The surface this nanobody covered on vacuolar protein sorting-associated protein 29 (VPS29) from Euglenozoa was mostly β-strand, bordered by loops and a short piece of helix. It mixed hydrophobic side chains with acidic and basic ones.

The target sequence: MVLVLVVGDLHVPQRAASIPKVFTQMFTPGRIQLVLITGNVGCREMYDYFRSIVPDVYCAKGEFDSCWWPNVNSKHASDTDKLLQDTHVINVESLRIGLIHGHQAIPCGDRDMLAMLQRKLDVDVLVSGATHNNKVFEFGGHLFVNPGSITGAFTTRRLDVVPTFVLLDIQDKKVTSFSYAYAPGEGVGGEDFKIKRKTWIKDEEEEGEETQKPPASAVPPPPPPE

The starting nanobody, 124 residues long: EVQLVESGGGLVQPGGSLRLSCAASGFLRDIGSIIGWVRRAPGKGEELVARILPFFGVTSYADSVKGRFTISADISKNTAYLQMNSLRVEDTAVYYCAKWDLGEDDGTLYPEYWGQGTLVTVSS

The predicted pose of the binder on its target:
């Protein structure tokens, strides 16, 4: 089991002040083995925050990262600087995971363009951002993961972006994704977030693996008699 | 098979304390696990009292119990707990341990599994 934290599009401090506190309270050292950052972090301090959670933090370069990005091609580049690249391909269990910011896909977030990037990197799972919109989907036998913006950083098209991130539970060829969305007081028990789950298995043609569970508003069986 | 077995109910005076336990069937280590407590007072509907995501230790409470009740879980013992302090007469209810399942789209409104319930009576 490898637990992977997937985040991106922070834009701290340029477009957002911070990560919601309810999210940072979940990131206890020793539980997460790997962090993948899609890019557009905004400052070194936010990158260093994720380094404090786990040593293995890979960060792709977004189009707004130049102001804090070190010269990773310098002969003086540190071991930490190797984790700061335009793209990454990372082996986790039996899976190849690609990490790219995603502004390279034109139009941004387009499924066919993301599939071209997946094929170019030759990966099983493509992790990308740029859209500020949380989305996890299966296409062409491959998994595509976009964590959205963990800070809720605004875009040119909208100011009210919902803070989101993704956790991946990777067990060999099986990926269970947990998408978290900031929703103050709107969780079922009054939690400040909502969660949804998606399961994907490499090389299995079980598109119905996700049992057709009723929506949250569906009526479950009645509780036991008193 | 999901099994939930409550214990620790009883009679207590106002201002007193009780600790409820829920023995679970080994699902608490799952990242998406949600376990909690629902109570049903005589002639009243269900009230969600508290929930915990055991893997992360993230908790939530009904407004009526905040500051008085504490939910916790011990994953190694497959057990969830509800520490109930400063009990009031209106806390009198049958308390059910419950498990929620995460759907593909959103979390569920109602528990998928219920325990048998344990009676808590708060009276002077």
């Amino acid at each position: 089991m490898v637990l992977v934290l997937v985040v991106g599009d922070l834009h701290v401090p340029q477009r957002a002040a911070s990560i919601p506190k309810v999210f940072t309270q979940m990131f206890t050292p020793g539980r997460i083995q790997l962090v993948l950052i899609t890019g557009n972090v905004g400052c070194r301090e936010m990158y260093d925050y994720f380094r404090s959670i786990v040593p293995d933090v890979y960060c792709a370069k977004g189009e707004f990262d130049s102001c804090w990005w070190p010269n990773v091609n310098s002969k003086h580049a540190s071991d930490t600087d190797k984790l700061l690249q335009d793209t990454h391909v990372i082996n986790v269990e039996s899976l190849r995971i690609g990490l790219i910011h995603g502004h390279q896909a034109i139009p941004c977030g387009d499924r066919d363009m993301l599939a071209m990037l997946q094929r170019k990197l030759d990966v099983d799972v493509l992790v990308s951002g740029a859209t500020h919109n949380n989305k996890v989907f299966e296409f062409g036998g491959h998994l595509f993961v976009n964590p959205g913006s963990i800070t809720g950083a605004f875009t040119t098209r909208r100011l009210d972006v919902v803070p989101t991130f993704v956790l991946l539970d990777i067990q060999d060829k099986k990926v269970t994704s947990f998408s978290y969305a900031y929703a103050p007081g709107e969780g079922v028990g009054g939690e400040d977030f909502k969660i949804k789950r998606k399961t994907w298995i490499k090389d299995e043609e079980e598109e119905g693996e996700e049992t057709q569970k009723p929506p949250a508003s569906a009526v479950p069986p009645p509780p036991p008699p008193e | 098979e999901v099994q939930l077995v409550e214990s620790g109910g009883g009679l207590v005076q106002p201002g007193g304390s009780l600790r409820l336990s829920c023995a679970a069937s080994g699902f608490l280590r799952d990242i998406g696990s949600i376990i909690g407590w629902v109570r049903r007072a005589p002639g009243k509907g269900e009230e969600l009292v508290a929930r915990i995501l055991p893997f992360f230790g993230v908790t939530s409470y009904a407004d009526s119990v905040k500051g008085r009740f504490t939910i916790s879980a011990d994953i190694s013992k497959n057990t969830a707990y509800l520490q109930m302090n400063s009990l009031r007469v209106e806390d009198t209810a049958v308390y059910y341990c419950a498990k929620w399942d995460l759907g593909e789209d959103d979390g569920t409104l109602y528990p998928e599994y219920w325990g048998q319930g344990t009676l808590v009576t708060v009276s002077s």

Every structure and outcome here came from computer prediction, with nothing measured at the bench. A script made each mutant from the incumbent, the best design up to that point. Numbering runs sequentially along each chain and follows no antibody scheme.

The first mutant carried E104R in CDR3, where the glutamate had formed a salt bridge with target K198 while lying near the like-charged E210. Placed in the incumbent, the change left predicted binding about where it was and was not kept. The pose shifted and the arginine rested against target A216, so losing an attraction may have been offset by losing a repulsion.

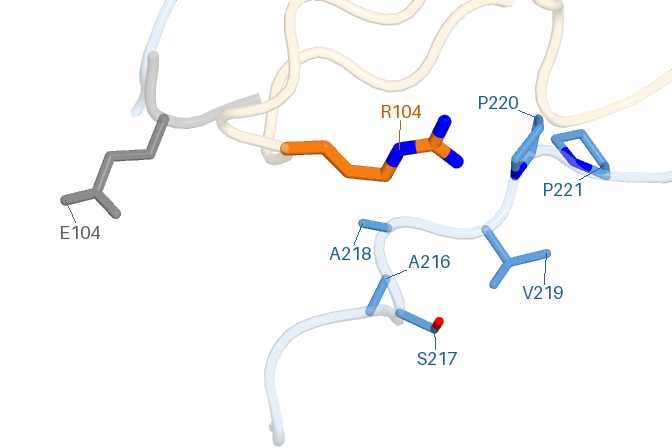
E104R near target A216 to P221, with the old binder laid onto the new pose, the old side chain gray, the new one orange and the target's residues blue. The close-ups each come from a single predicted structure, whose polar contacts are dashed; the text goes by what most predictions agree on, which may be fewer bonds.

Next came R51Y, F55E, E104S and L109Y. Binder R51 and E104 had paired with target E191 and K198, R51 and L109 had touched target V188, and F55 had covered target M1, L3 and R31. Judged against the incumbent, the set gave greatly diminished predicted binding. No reliable pose emerged, but removing two salt bridges and putting a charge on a greasy patch were plausible costs.

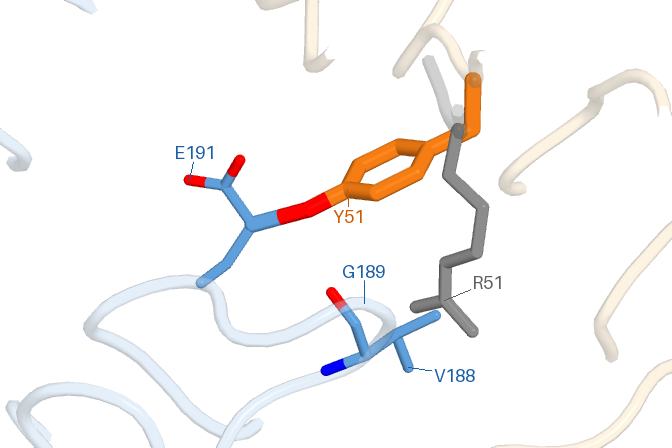
R51Y beside target V188, G189 and E191.

I31T, D105G, T108E and L109E followed. In CDR1, I31 had nestled among target M1, L3, D169 and F178. In CDR3, D105 had grazed target K196, while T108 brushed target V188 and L109 leaned on it. On predicted binding, the advantage went to the incumbent. The mutant could not be placed with confidence, though giving up two hydrophobic side chains may have hurt.

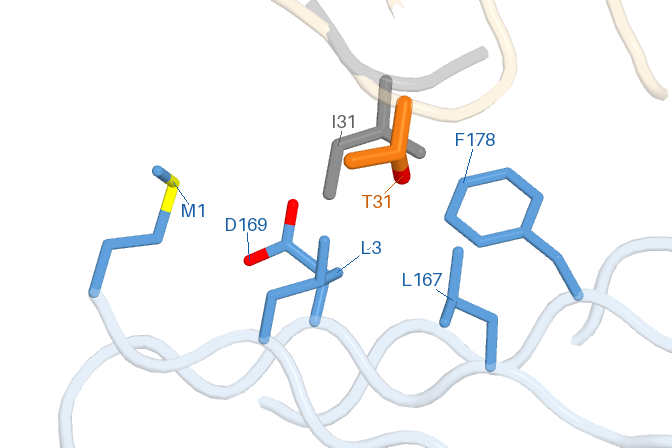
I31T among target M1, L3, L167, D169 and F178.

W100S replaced a CDR3 tryptophan that had only skimmed target V188. The model suggested a binder far less able to bind, with no dependable pose. So slight a contact did not explain the loss; perhaps the ring supported the binder's own loop.

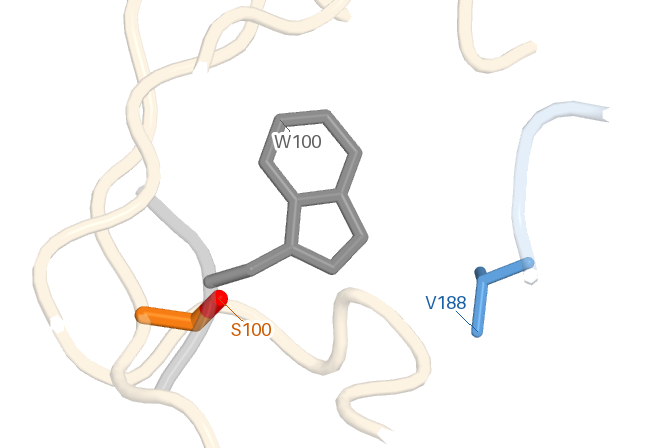
W100S next to target V188.

Another mutant combined R51K, G57R, D105N and L109G. Binder R51 had bridged to target E191 and shared target V188 with L109, while G57 and D105 had just reached target R31 and K196. This variant was predicted to lose affinity. Its pose was uncertain, and no single change could be blamed.

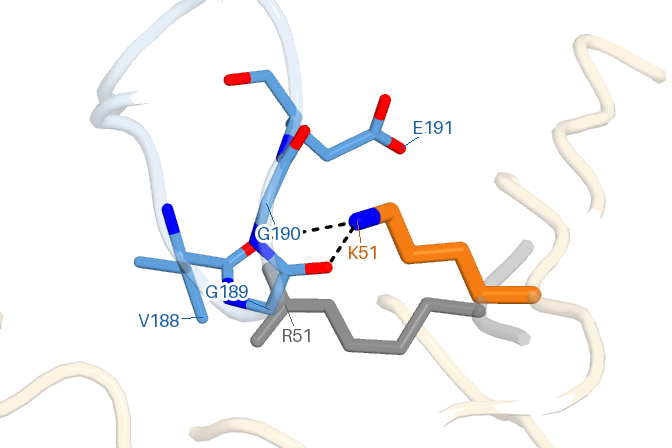
R51K alongside target V188 to E191.

F56L altered a CDR2 residue whose ring had lain against target M26 and L167 and whose backbone had hydrogen-bonded to target R31. In the incumbent, it shifted predicted binding unfavorably. There was no trustworthy pose to inspect, but leucine may have filled this space less well than a broad ring.

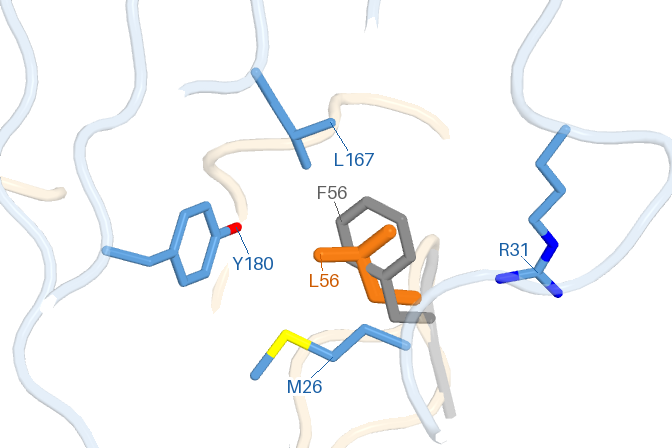
F56L with target M26, R31, L167 and Y180.

G57S, D101L, G103A and G107R were tried together. Binder D101 and G103 had held target R197 through a salt bridge and a backbone hydrogen bond. G57 had grazed target R31, and G107 target V188 and I195. Compared with the incumbent, computed binding was diminished, and the geometry was unresolved. Losing the charge pair or replacing three flexible glycines could have been responsible.

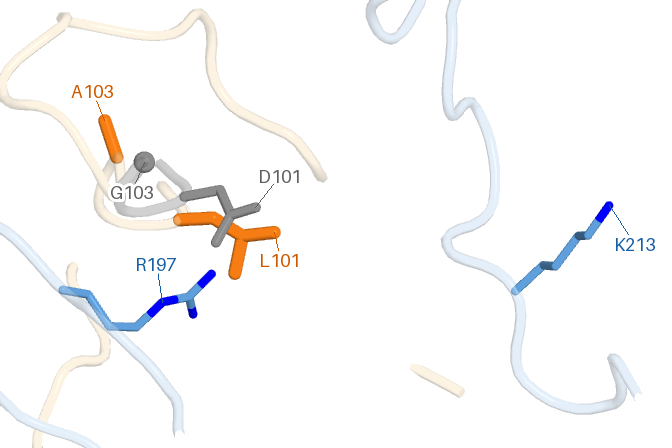
G103A and D101L with target R197 and K213.

F55M put a flexible side chain where a CDR2 ring had covered target M1, L3 and R31. The binding prediction favored the incumbent. No firm pose was found, but the result suggested that hydrophobicity alone was not enough here.

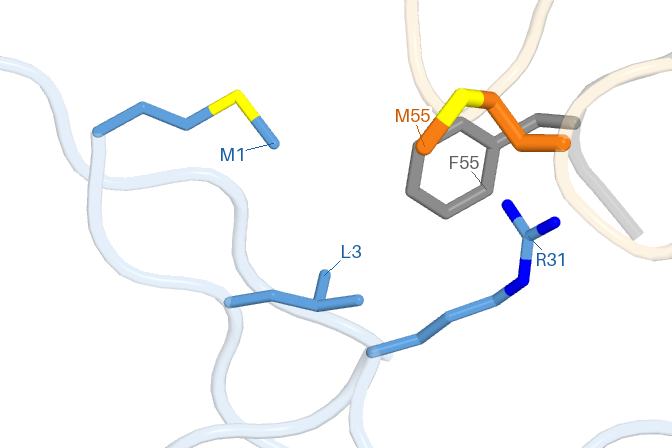
F55M beside target M1, L3 and R31.

W100I returned to the tryptophan at the edge of target V188. The resulting binder was expected to be less able to bind, and its placement was unclear. The loss was milder than with serine, consistent with hydrophobic bulk partly standing in for the ring.

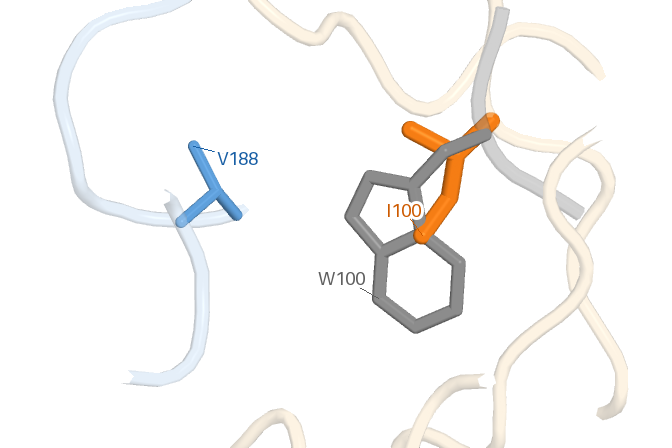
W100I next to target V188.

T108N exchanged one small polar residue for another at a CDR3 position that had lightly touched target V188. The variant was predicted to keep roughly the incumbent's affinity and was not adopted. Asparagine made the same glancing contact, which probably explained the tie.

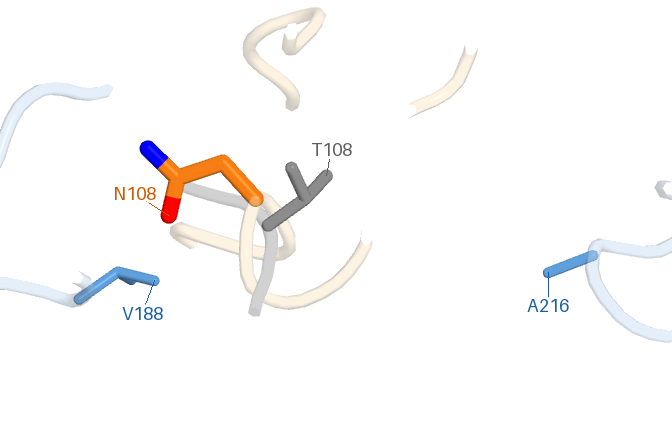
T108N with target V188 and A216.

Then came R51N, F55Y, F56D and E104G. Binder R51 and E104 had paired with target E191 and K198, and the two phenylalanines had spanned target M1, L3, M26, R31 and L167. Together, the changes shifted modelled binding sharply for the worse. No convincing pose resulted; the missing salt bridges and an aspartate facing hydrophobic residues were reasonable suspects.

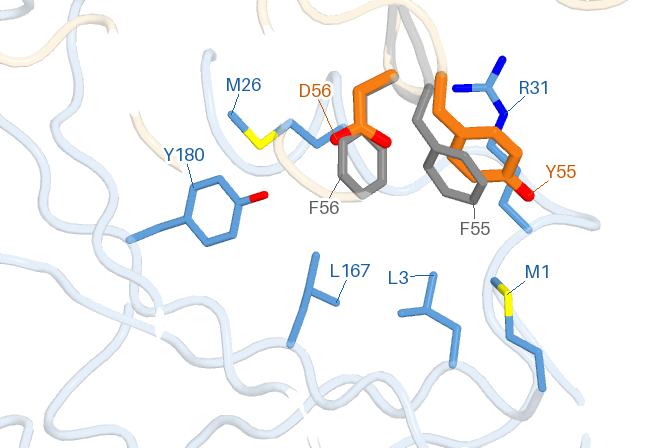
F55Y and F56D near target M1, L3, M26, R31 and L167, with the mutant laid onto the earlier design's pose.

F55Y alone added a hydroxyl to the ring that had sat on target M1, L3 and R31. Judged against the incumbent, it conferred greatly improved predicted binding, and this mutant became the new incumbent. The tyrosine kept the backbone hydrogen bond to target R31 but gave up the packing as the pose shifted. Binder I34 gained target I195, L48 moved from target G189 to G187, and I31 lost target L3.

These contacts did not readily explain so large a gain, though a ring with a polar tip may have favored a different seating. The previous mutant's loss evidently involved its other three changes.

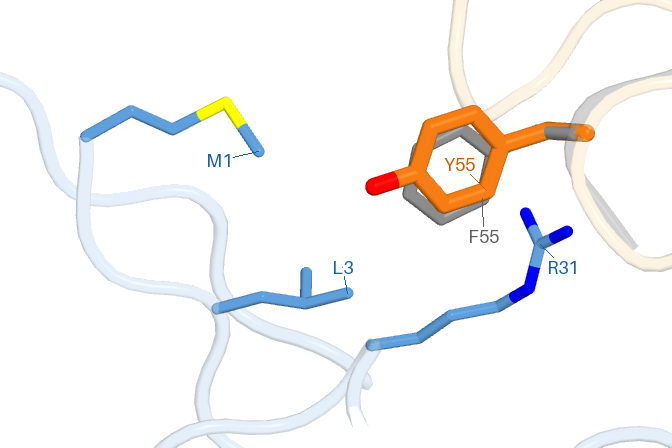
F55Y beside target M1, L3 and R31.

With Y55 in place, the script added I31S, V58I, D106S and G107W. Binder I31 had touched target M1, D169 and F178, and V58 had met target Q25, M26 and F193. D106 had only brushed target K196, and G107 target K194 and I195. In predicted binding, the advantage went to the mutant, and all four changes were carried forward.

The pose moved again, and W107 spread across target S179, Y180, A181, K194, I195 and K196. Both serines made only light contact, I58 stayed on target M26, and binder D30 gained a salt bridge to target R197. A broad indole covering the strands was an appealing explanation, but no mutant isolated it.

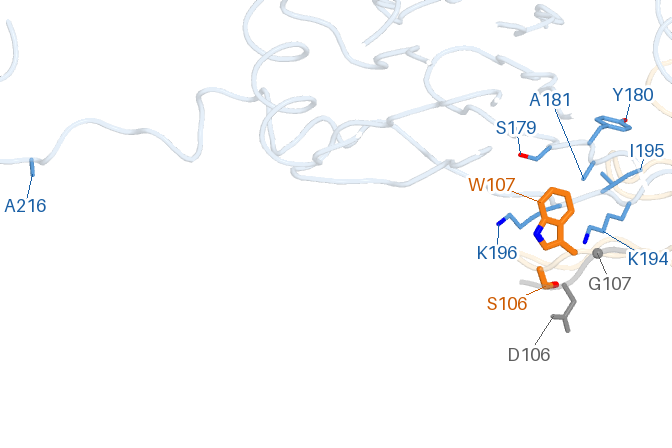
G107W and D106S with target S179 to A181 and K194 to K196.

R51W, I58V, W107Q and Y110Q came next. Binder R51 now paired with target D192 and touched F193, I58 met target M26, and W107 lay across the strands. Y110 rested on target G187 and hydrogen-bonded to the backbone of E186. The model left this binder much less able to bind. Although W51 found target V188, E191 and F193 in a shifted pose, V58 and Q107 made only faint contact and Q110 had no stable partner. The loss of two CDR3 rings and a salt bridge may have outweighed the new packing.

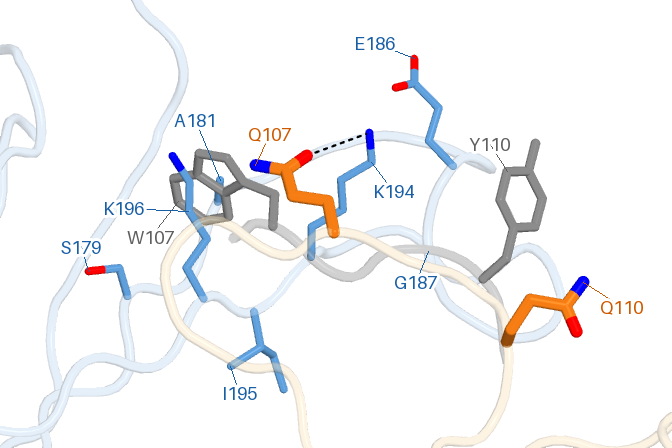
W107Q and Y110Q with target S179, A181, E186, G187 and K194 to K196.

D30G, E104S, D105E and Y110N altered a polar network. Binder D30 had paired with target R197, and E104 had lain along target K198 and hydrogen-bonded to T199. D105 had engaged target R197 and K198, and Y110 target E186 and G187. The variant was predicted to lose a great deal of affinity. E105 kept the salt bridge to target K198 but lost the backbone bond to R197, while G30 disengaged and S104 and N110 scarcely reached the target. Several losses probably added up.

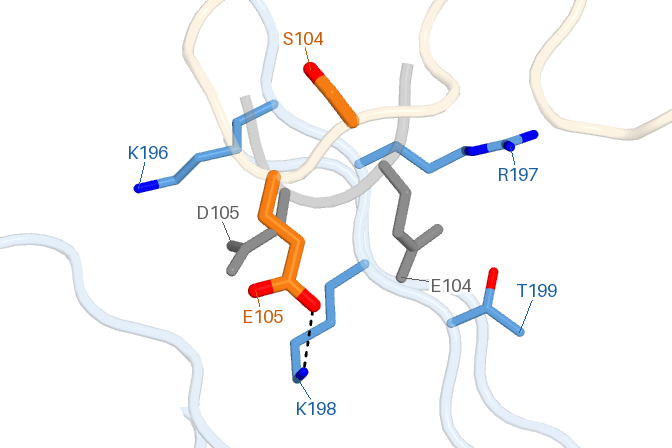
D105E and E104S along target K196 to T199.

Y55D, E104L, S106Q and P111F were also combined. Binder Y55 had by now been hydrogen-bonding to target Q171, and E104 to target T199. S106 had skimmed target I195 to R197, and P111 had sat on target V188. In the incumbent, the set shifted predicted binding very unfavorably. The pose was unreliable, so lost hydrogen bonds and a loop reshaped without its proline remained guesses.

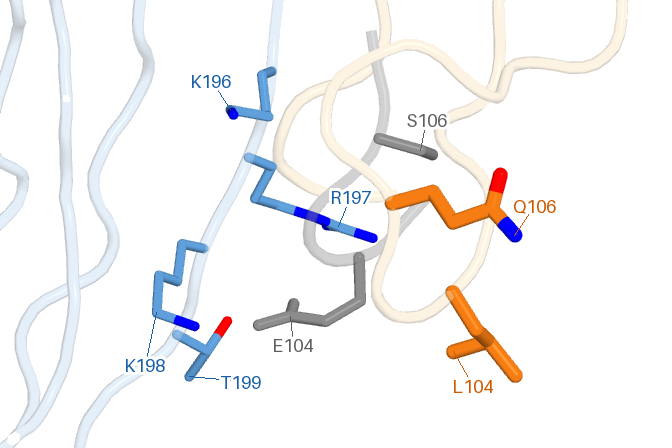
E104L and S106Q along target K196 to T199, with the mutant laid onto the earlier design's pose.

The best design overall carried I31S, F55Y, V58I, D106S and G107W. It was predicted to bind far better than the start, with a confidently modelled interface.

Its sequence: EVQLVESGGGLVQPGGSLRLSCAASGFLRDSGSIIGWVRRAPGKGEELVARILPYFGITSYADSVKGRFTISADISKNTAYLQMNSLRVEDTAVYYCAKWDLGEDSWTLYPEYWGQGTLVTVSS

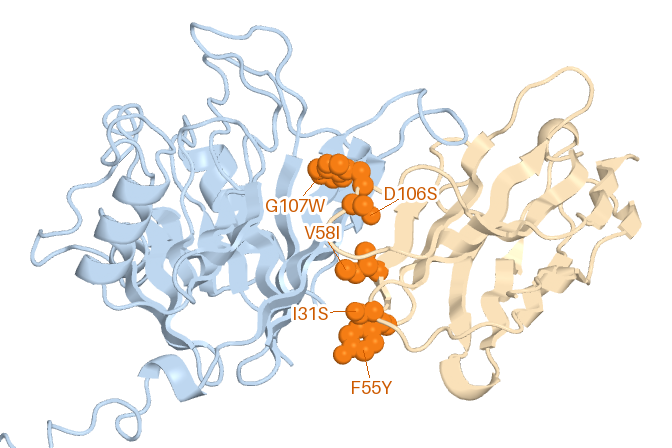
The whole final complex, with the target pale blue, the binder pale orange and the side chains that differ from the start as orange spheres.

On this target, the predictions favored a CDR3 running along the strand from K194 to T199. Binder L102, G103, D105 and T108 supplied backbone hydrogen bonds, while L102 and the large aromatic W107 covered the neighboring surface. Acidic side chains suited this basic stretch, with binder D30 at target R197, D105 at K198 and E104 at T199. Beside it, binder L109, Y110 and P111 lined the target loop from E186 to V188, helped by hydrophobic framework residues.

In CDR2, the predictions favored tyrosine at 55, the only change shown to help by itself. They also favored keeping phenylalanine at 56, which ended up on target L3, D169 and F178, and tryptophan at 100 in CDR3 despite its minimal contact. They argued against non-aromatic replacements at any of these three positions. More tentatively, since the evidence came from combined changes, they argued against acidic residues at 55 or 56 and against giving up binder R51, W107 or Y110.